The target was an addiction module component from Planctomycetaceae: MSPETMSELNIQLTRKQQEMLLRGLRYVRSSIALDAQNWSEQLEEERHQKYSEIAELESLLNGAKIVEAAAI

The starting binder was an antibody Fv: VH: QVQLQESGPGLVKPSETLSLTCTVSGGSMKYYYWSWIRQPPGKGLEWIGYIVYSGRTNYNPSLKSRVTISVDTAKNQFSLNLNSVTAADTAVYYCAREIVYSGGGGGPYAGMDVWGQGTPVTVSS VL: DIVMTQSPLSLPVTPGEPASMSCRSSQSLLSAFDDTLLDWYLQKPGQSPQLLIYLVSNRASGVSDRFSGSGSGTNFTLKISRVEAEDVGVYYCMQRLQALRTFGPGTKVDIK

Computed backbone of the complex, before any changes:
């Protein structure tokens, strides 16, 4: 496994920033549902991937710790 | 249909690395979380972590310093390495598939729908 | 971390009678997409866990309609309308709202 696949971004969020990001994900998810005009197997696979990525990101945001910014 | 099978040594010495592999048959690894869960004797279930097809992982914070989960898409397998084991790591280890996408026109979101049969691991001298 | 609790921890039952058990989470399990991310698993003696109910109330494939789930927010209930001998085992609730999945301690269902 390459070093790039082991990298993580660590950021700190206020509660308001977390809530805004979660609200934003709702809009992104809704936009995927509205793209159903030209169905194909390729488009369905792309939609599955997008929904899965959104679900994972939501679960990470729901677990984010709301902490004081730590100067290092 | 989709089946998961754990494999690996059932006995590991203290301070060594526990290594397990889960082989996925009868289906694609795309669009799922591939999880490891353990159950110490007489106790409940503890989630260890998951990996997705692209290699992204999430680990239980209590184990994160000792855990690595990896995927081999060519072999349709994912693996668990747990370093520096002690007697507290004695457990039955399960692999499981989790369905993660939500329906918005896409389909059901069904949790950990397929489990392996489990493999007992004892940490002992 | 979301702590899951279950009661009772031991539930003796009589075949033919209904049974009920509860699960509680330390915070709401409602997602940003209006799903409540609570699942139930059954582990029969000597077997691996199996998915029973997902998203509070949806039965997994092949699960008898004797099982039903309900609840919202932080309080959830699993009911068996008529207990059968094959229902013996430990019932776990699990949350997946956060990346860290956590299970409750289990309700052990045994025949009296």
């Amino acid at each position: 496994m390459s070093p790039e696949t082991m990298s993580e971004l660590n950021i700190q969020l206020t509660r308001k920033q977390q809530e805004m990001l979660l609200r934003g994900l709702r809009y992104v998810r809704s936009s995927i549902a509205l793209d159903a005009q030209n169905w194909s197997e390729q488009l369905e696979e792309e939609r599955h991937q997008k929904y899965s990525e959104i679900a994972e990101l939501e679960s990470l945001l729901n677990g984010a710790k709301i902490v004081e910014a730590a100067a290092i | 249909q989709v089946q998961l099978q754990e494999s690996g040594p059932g006995l590991v010495k203290p301070s060594e690395t526990l290594s397990l592999t889960c082989t996925v048959s009868g289906g694609s690894m795309k669009y799922y979380y591939w999880s490891w869960i353990r159950q110490p004797p007489g106790k409940g279930l503890e989630w260890i972590g998951y990996i997705v097809y692209s290699g992204r992982t999430n680990y239980n914070p209590s184990l994160k310093s000792r855990v690595t989960i990896s995927v081999d898409t060519a072999k349709n397998q994912f693996s668990l390495n747990l370093n520096s084991v002690t007697a507290a790591d004695t457990a039955v280890y399960y692999c499981a598939r989790e369905i993660v996408y939500s329906g918005g026109g896409g389909g059901p979101y069904a949790g950990m729908d397929v489990w392996g049969q489990g493999t007992p691991v004892t940490v002992s001298s | 971390d979301i702590v899951m609790t279950q009661s009772p921890l031991s539930l003796p039952v009589t075949p033919g009678e209904p049974a009920s058990m509860s699960c509680r989470s330390s915070q709401s399990l409602l997602s940003a997409f209006d799903d409540t991310l609570l699942d139930w698993y059954l582990q029969k003696p000597g077997q691996s866990p199996q998915l029973l109910i997902y998203l509070v109330s949806n039965r997994a494939s092949g699960v008898s309609d004797r099982f039903s789930g309900s609840g919202s927010g932080t309080n959830f209930t699993l009911k068996i309308s008529r207990v059968e001998a094959e229902d013996v085992g430990v019932y776990y609730c699990m949350q997946r709202l956060q990346a860290l999945r956590t299970f409750g301690p289990g309700t052990k269902v045994d025949i009296k």

The site was helical. Heavy-chain Y33, Y50 and R56 converged on target E56, while heavy-chain Y31 and Y101 covered the target's H48 to S52 stretch. Light-chain A32 and F33 lay between target R26 and E58, and light-chain residues 97 to 99 met target S59, N62 and G63. Numbering ran sequentially along each chain.

All structures and binding outcomes here were computed predictions, not measurements. Each mutant was compared with the parent sequence, meaning the best design up to that point.

Heavy-chain Y50R was flagged for a possible affinity loss. The CDR-H2 tyrosine had hydrogen-bonded to target E56, whereas arginine only grazed E56 and S59. Despite its complementary charge, it formed no salt bridge to make up for the lost bond. The parent sequence stayed.

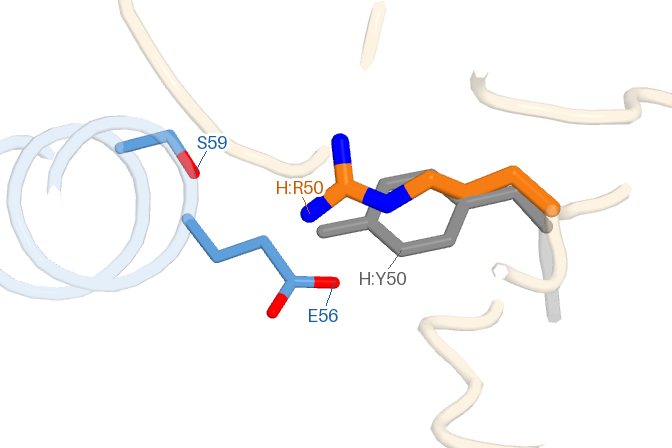
Heavy-chain Y50R near target E56 and S59, with the old side chain gray, the new one orange and target residues blue. Throughout, dashed lines are the polar contacts of just the one model drawn; the discussion ignores those that don't recur across predictions.

In the mutant combining heavy-chain Y101V and light-chain S31Y, the predicted interaction was greatly weakened. The Y101 ring had rested against target Y51 and S52, while S31 had only brushed target E58. The mutant could not be placed reliably, so lost packing and added bulk both remained possible causes.

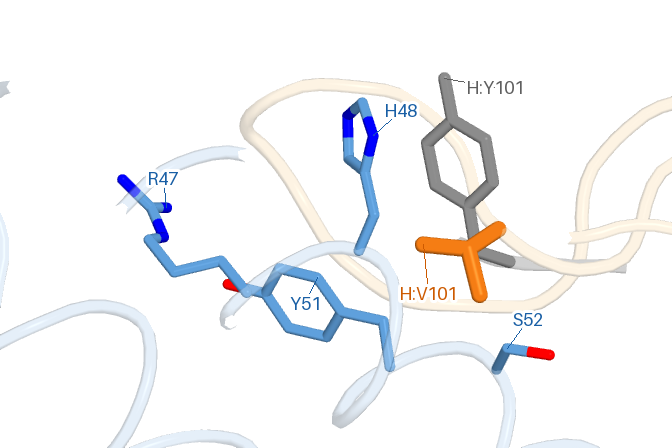
Heavy-chain Y101V, overlaid on the parent's pose, with target R47, H48, Y51 and S52.

With heavy-chain V52D and S102D plus light-chain S31Y and L97F, engagement was predicted to fade sharply. In the parent sequence, S102 had hydrogen-bonded to target R29, L97 had met target N62, and V52 had sat near target E56. An aspartate near that glutamate may have been repelled, but no dependable model of the complex emerged.

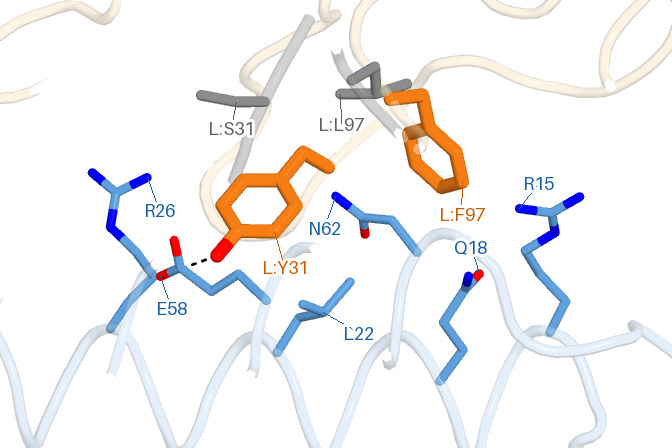
Light-chain L97F and S31Y with target R15, Q18, L22, R26, E58 and N62.

Heavy-chain R56W, G104I, G105N and G106V together drew a flag for possible affinity loss. Tryptophan could not reproduce the arginine's salt bridge to target E56, and replacing the glycines may have restricted the CDR-H3 backbone that bonded to target Y51. The mutant's placement was uncertain, and it too was dropped.

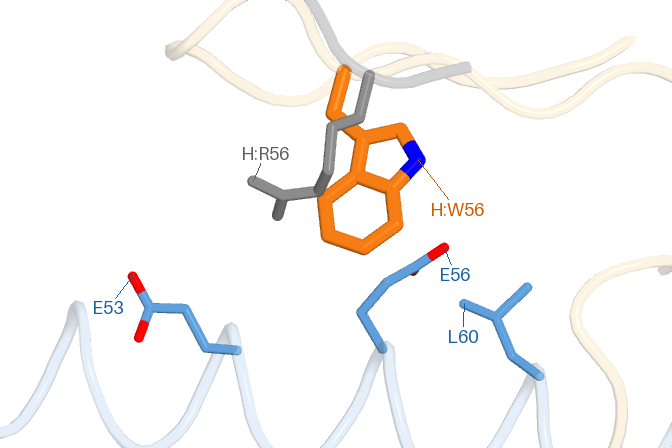
Heavy-chain R56W with target E53, E56 and L60.

In the mutant pairing heavy-chain N58Y with light-chain L97F, the modelled interaction was strengthened. N58 had scarcely reached target L60, but tyrosine packed against it, plausibly burying more nonpolar surface. F97 kept the leucine's packing and backbone hydrogen bond with target N62, and light-chain A99 gained packing against target S59. Neither replacement was tested alone, and both entered the parent sequence.

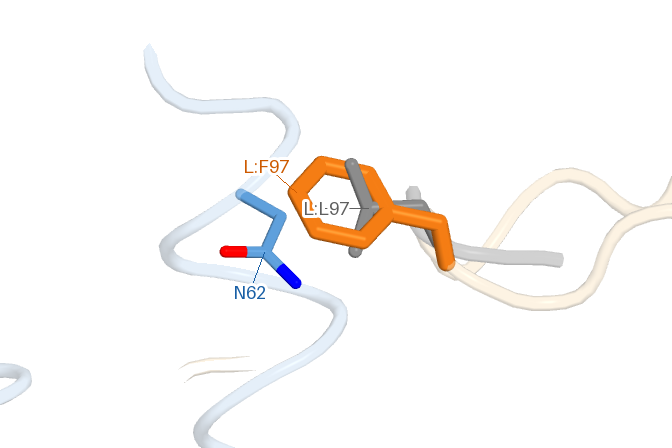
Light-chain L97F with target N62.

With heavy-chain V100T and G103H, engagement was expected to remain steady. Threonine exchanged the valine's packing against target A55 for a hydrogen bond to target S52, apparently an even trade, and H103 found no lasting partner. Neither was kept.

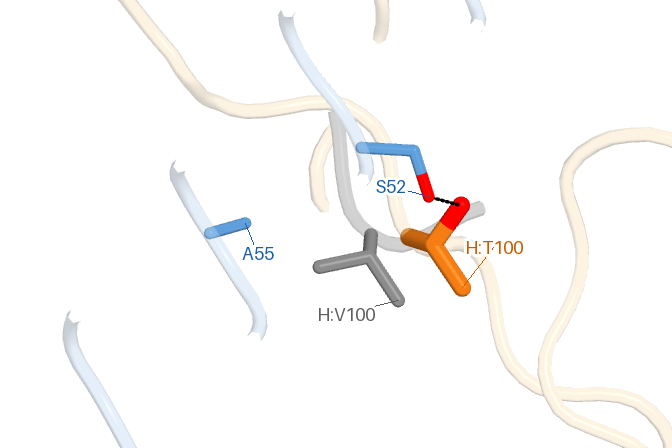
Heavy-chain V100T with target S52 and A55.

Light-chain A32V was flagged for a possible affinity gain. This CDR-L1 alanine had touched target L22 and made backbone hydrogen bonds to target R26 and E58. Valine preserved these and also packed against R26 and E58, while light-chain S31 gained a hydrogen bond to E58. The branched side chain seemed to fill spare room, and it was carried forward.

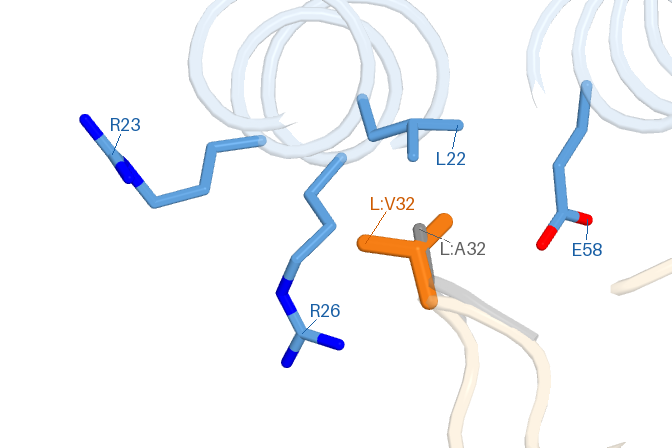
Light-chain A32V with target L22, R23, R26 and E58.

In the light-chain V32M and Q98L mutant, the predicted interaction was weakened. Methionine lost the valine's contacts with target E58 and its packing against target R26. Leucine, lacking the glutamine's amide, gave up a hydrogen bond to the backbone of target N62, and neighbouring light-chain A99 let go of target S59. Either replacement could have been responsible, and both were discarded.

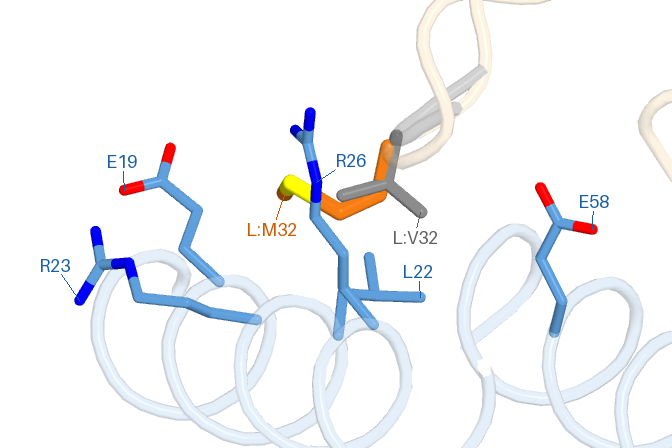
Light-chain V32M with target E19, L22, R23, R26 and E58.

When heavy-chain Y50R was tried on the updated parent sequence, predicted engagement held steady. This time arginine formed a salt bridge with target E56, apparently offsetting the tyrosine's lost hydrogen bond and packing. The effect of a replacement thus depended on its background. Y50 stayed in the parent sequence.

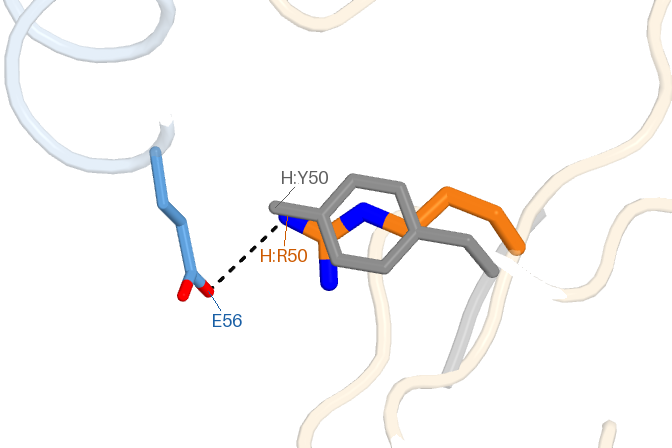
Heavy-chain Y50R with target E56.

Light-chain F33V with D34Y raised a flag for a possible large loss of affinity. The F33 ring had spanned target L25, R26, R29, I54 and E58, but valine no longer reached R26 or I54. D34 had only skimmed target R26, and Y34 instead touched target A55. Losing the ring was a plausible cause, though not an isolated one, and the pair was dropped.

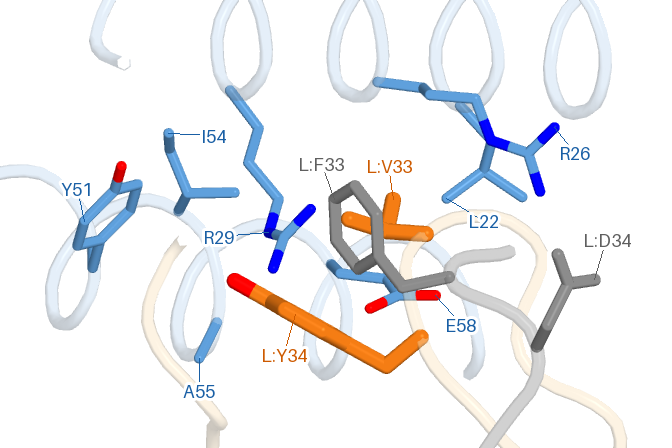
Light-chain F33V and D34Y with target L22, R26, R29, Y51, I54, A55 and E58.

In the mutant carrying heavy-chain V100K and G104Q with light-chain V32K and A99Y, the computed interaction was much weaker. K32 lost the same contacts as methionine had, suggesting that long side chains fitted poorly there. Y99 lost the alanine's packing and backbone hydrogen bond with target S59. K100 packed against target A55, while Q104 made only glancing contact. None was retained.

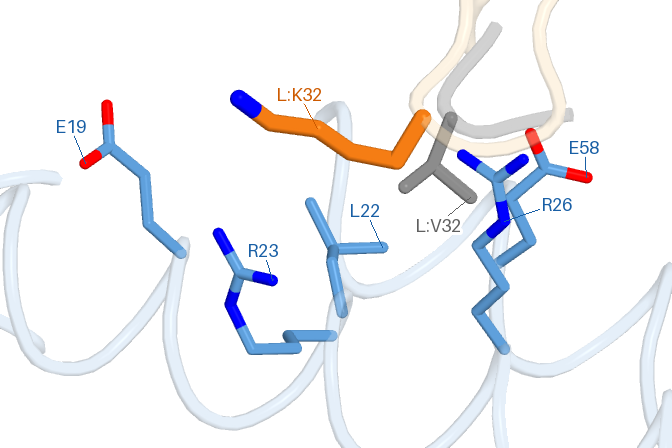
Light-chain V32K with target E19, L22, R23, R26 and E58.

With heavy-chain Y33F, Y50R and V100P plus light-chain L37K, engagement was predicted to intensify. Heavy-chain F33 still lay against target E56, and R50 replaced a hydrogen bond to that glutamate with a salt bridge. Proline packed against target S52 and A55, which valine had only grazed, and heavy-chain Y31 gained a backbone hydrogen bond to S52. Whereas L37 had lacked a stable contact, K37 formed a salt bridge with target E58, although light-chain V32 lost its hold on that residue. Charge pairing and closer packing may both have helped. All four replacements joined the parent sequence.

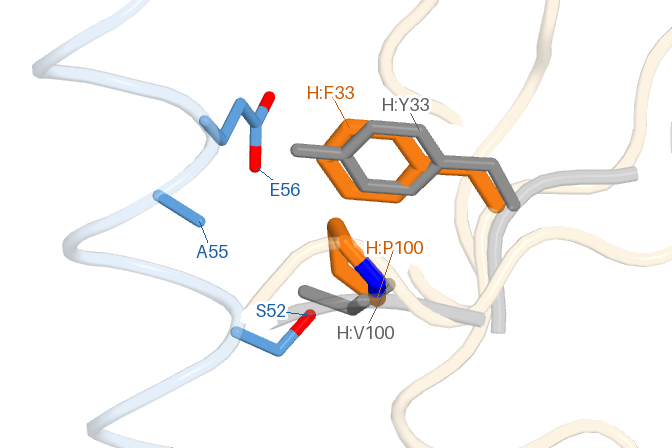
Heavy-chain Y33F and V100P with target S52, A55 and E56.

Heavy-chain K30R, R50Y, P100I and Y101D were flagged as possibly neutral for affinity. D101 gave up the tyrosine's contacts with target H48 and S52 but formed a salt bridge with target R29. I100 held only target A55, Y50 again hydrogen-bonded to target E56, and R30 had no steady partner. Target E58 lost light-chain K37 and regained light-chain V32. Gains and losses seemed to cancel, and the parent sequence stood.

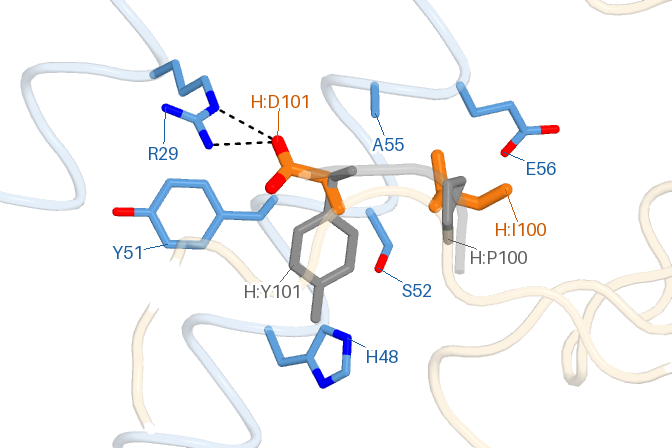
Heavy-chain Y101D and P100I with target R29, H48, Y51, S52, A55 and E56.

In the mutant with heavy-chain Y58F and Y101K plus light-chain F33Y and F97Y, the modelled interaction was weakened. F58 still covered target L60, and Y97 added a hydrogen bond to target N62. However, K101 lost target H48 and S52 without the salt bridge that aspartate had found. Light-chain Y33 lost target L25 and I54, perhaps because its hydroxyl suited that nonpolar patch poorly. The set was not kept.

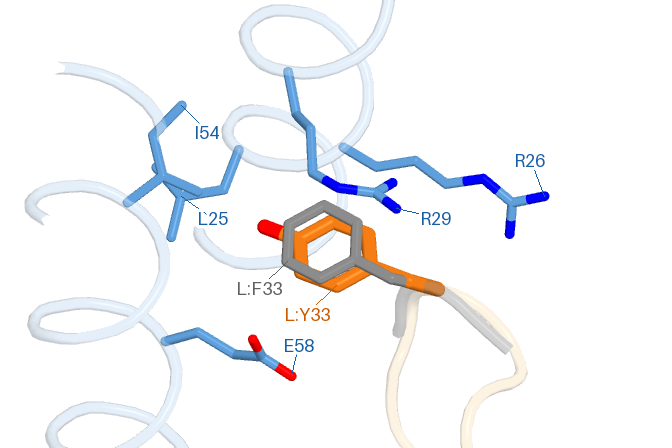
Light-chain F33Y with target L25, R26, R29, I54 and E58.

With the light-chain reversion V32A, engagement was expected to stay about the same. Alanine kept the backbone hydrogen bond to target R26 but lost packing against target L22 and R26. Valine's earlier advantage may have depended on target E58, which light-chain K37 now held instead. V32 remained.

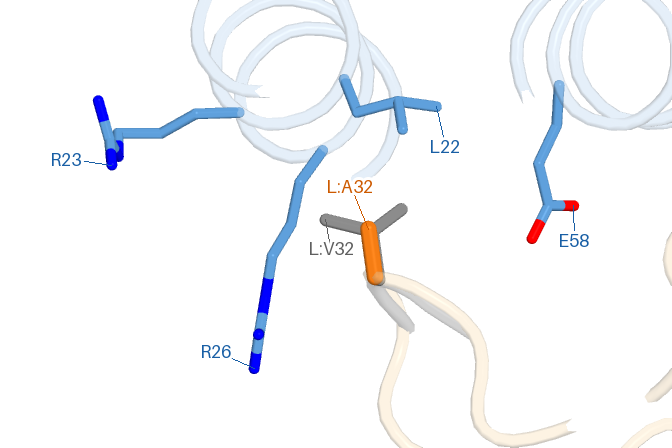
Light-chain V32A with target L22, R23, R26 and E58.

The best design overall carried heavy-chain Y33F, Y50R, N58Y and V100P with light-chain A32V, L37K and L97F. It was predicted to bind far better than the starting Fv.

Its sequence was: VH: QVQLQESGPGLVKPSETLSLTCTVSGGSMKYYFWSWIRQPPGKGLEWIGRIVYSGRTYYNPSLKSRVTISVDTAKNQFSLNLNSVTAADTAVYYCAREIPYSGGGGGPYAGMDVWGQGTPVTVSS VL: DIVMTQSPLSLPVTPGEPASMSCRSSQSLLSVFDDTKLDWYLQKPGQSPQLLIYLVSNRASGVSDRFSGSGSGTNFTLKISRVEAEDVGVYYCMQRFQALRTFGPGTKVDIK

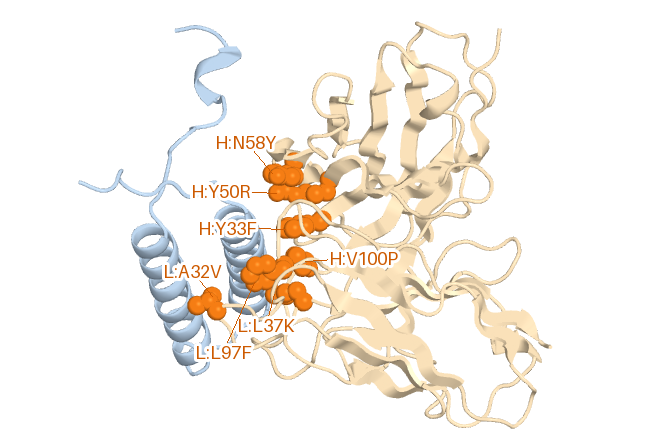
The final complex, with the target pale blue, the binder pale orange and side chains that differ from the start as orange spheres.

Taken together, the predictions favored positive charges within reach of the target's glutamates: heavy-chain R50 and R56 at target E56, and light-chain K37 at target E58. R50 brought no gain alone, and tyrosine also served there. Around these charges they favored aromatic packing, with light-chain F33 on target L25 and I54, heavy-chain F33 on target E56, heavy-chain Y58 on target L60, and heavy-chain Y31 and Y101 around target H48. Compact residues suited the close approaches: proline at heavy-chain 100, valine or alanine at light-chain 32, and alanine at light-chain 99. Light-chain F97 and Q98 supplied packing and hydrogen bonds at target N62.

The predictions disfavored mutants that put long side chains at light-chain 32, shrank or hydroxylated light-chain F33, placed tyrosine at light-chain 31 or 99, replaced heavy-chain R56 along with the CDR-H3 glycines, or removed heavy-chain Y101 without a compensating contact. Because those replacements came in combinations, each individual warning remained an inference.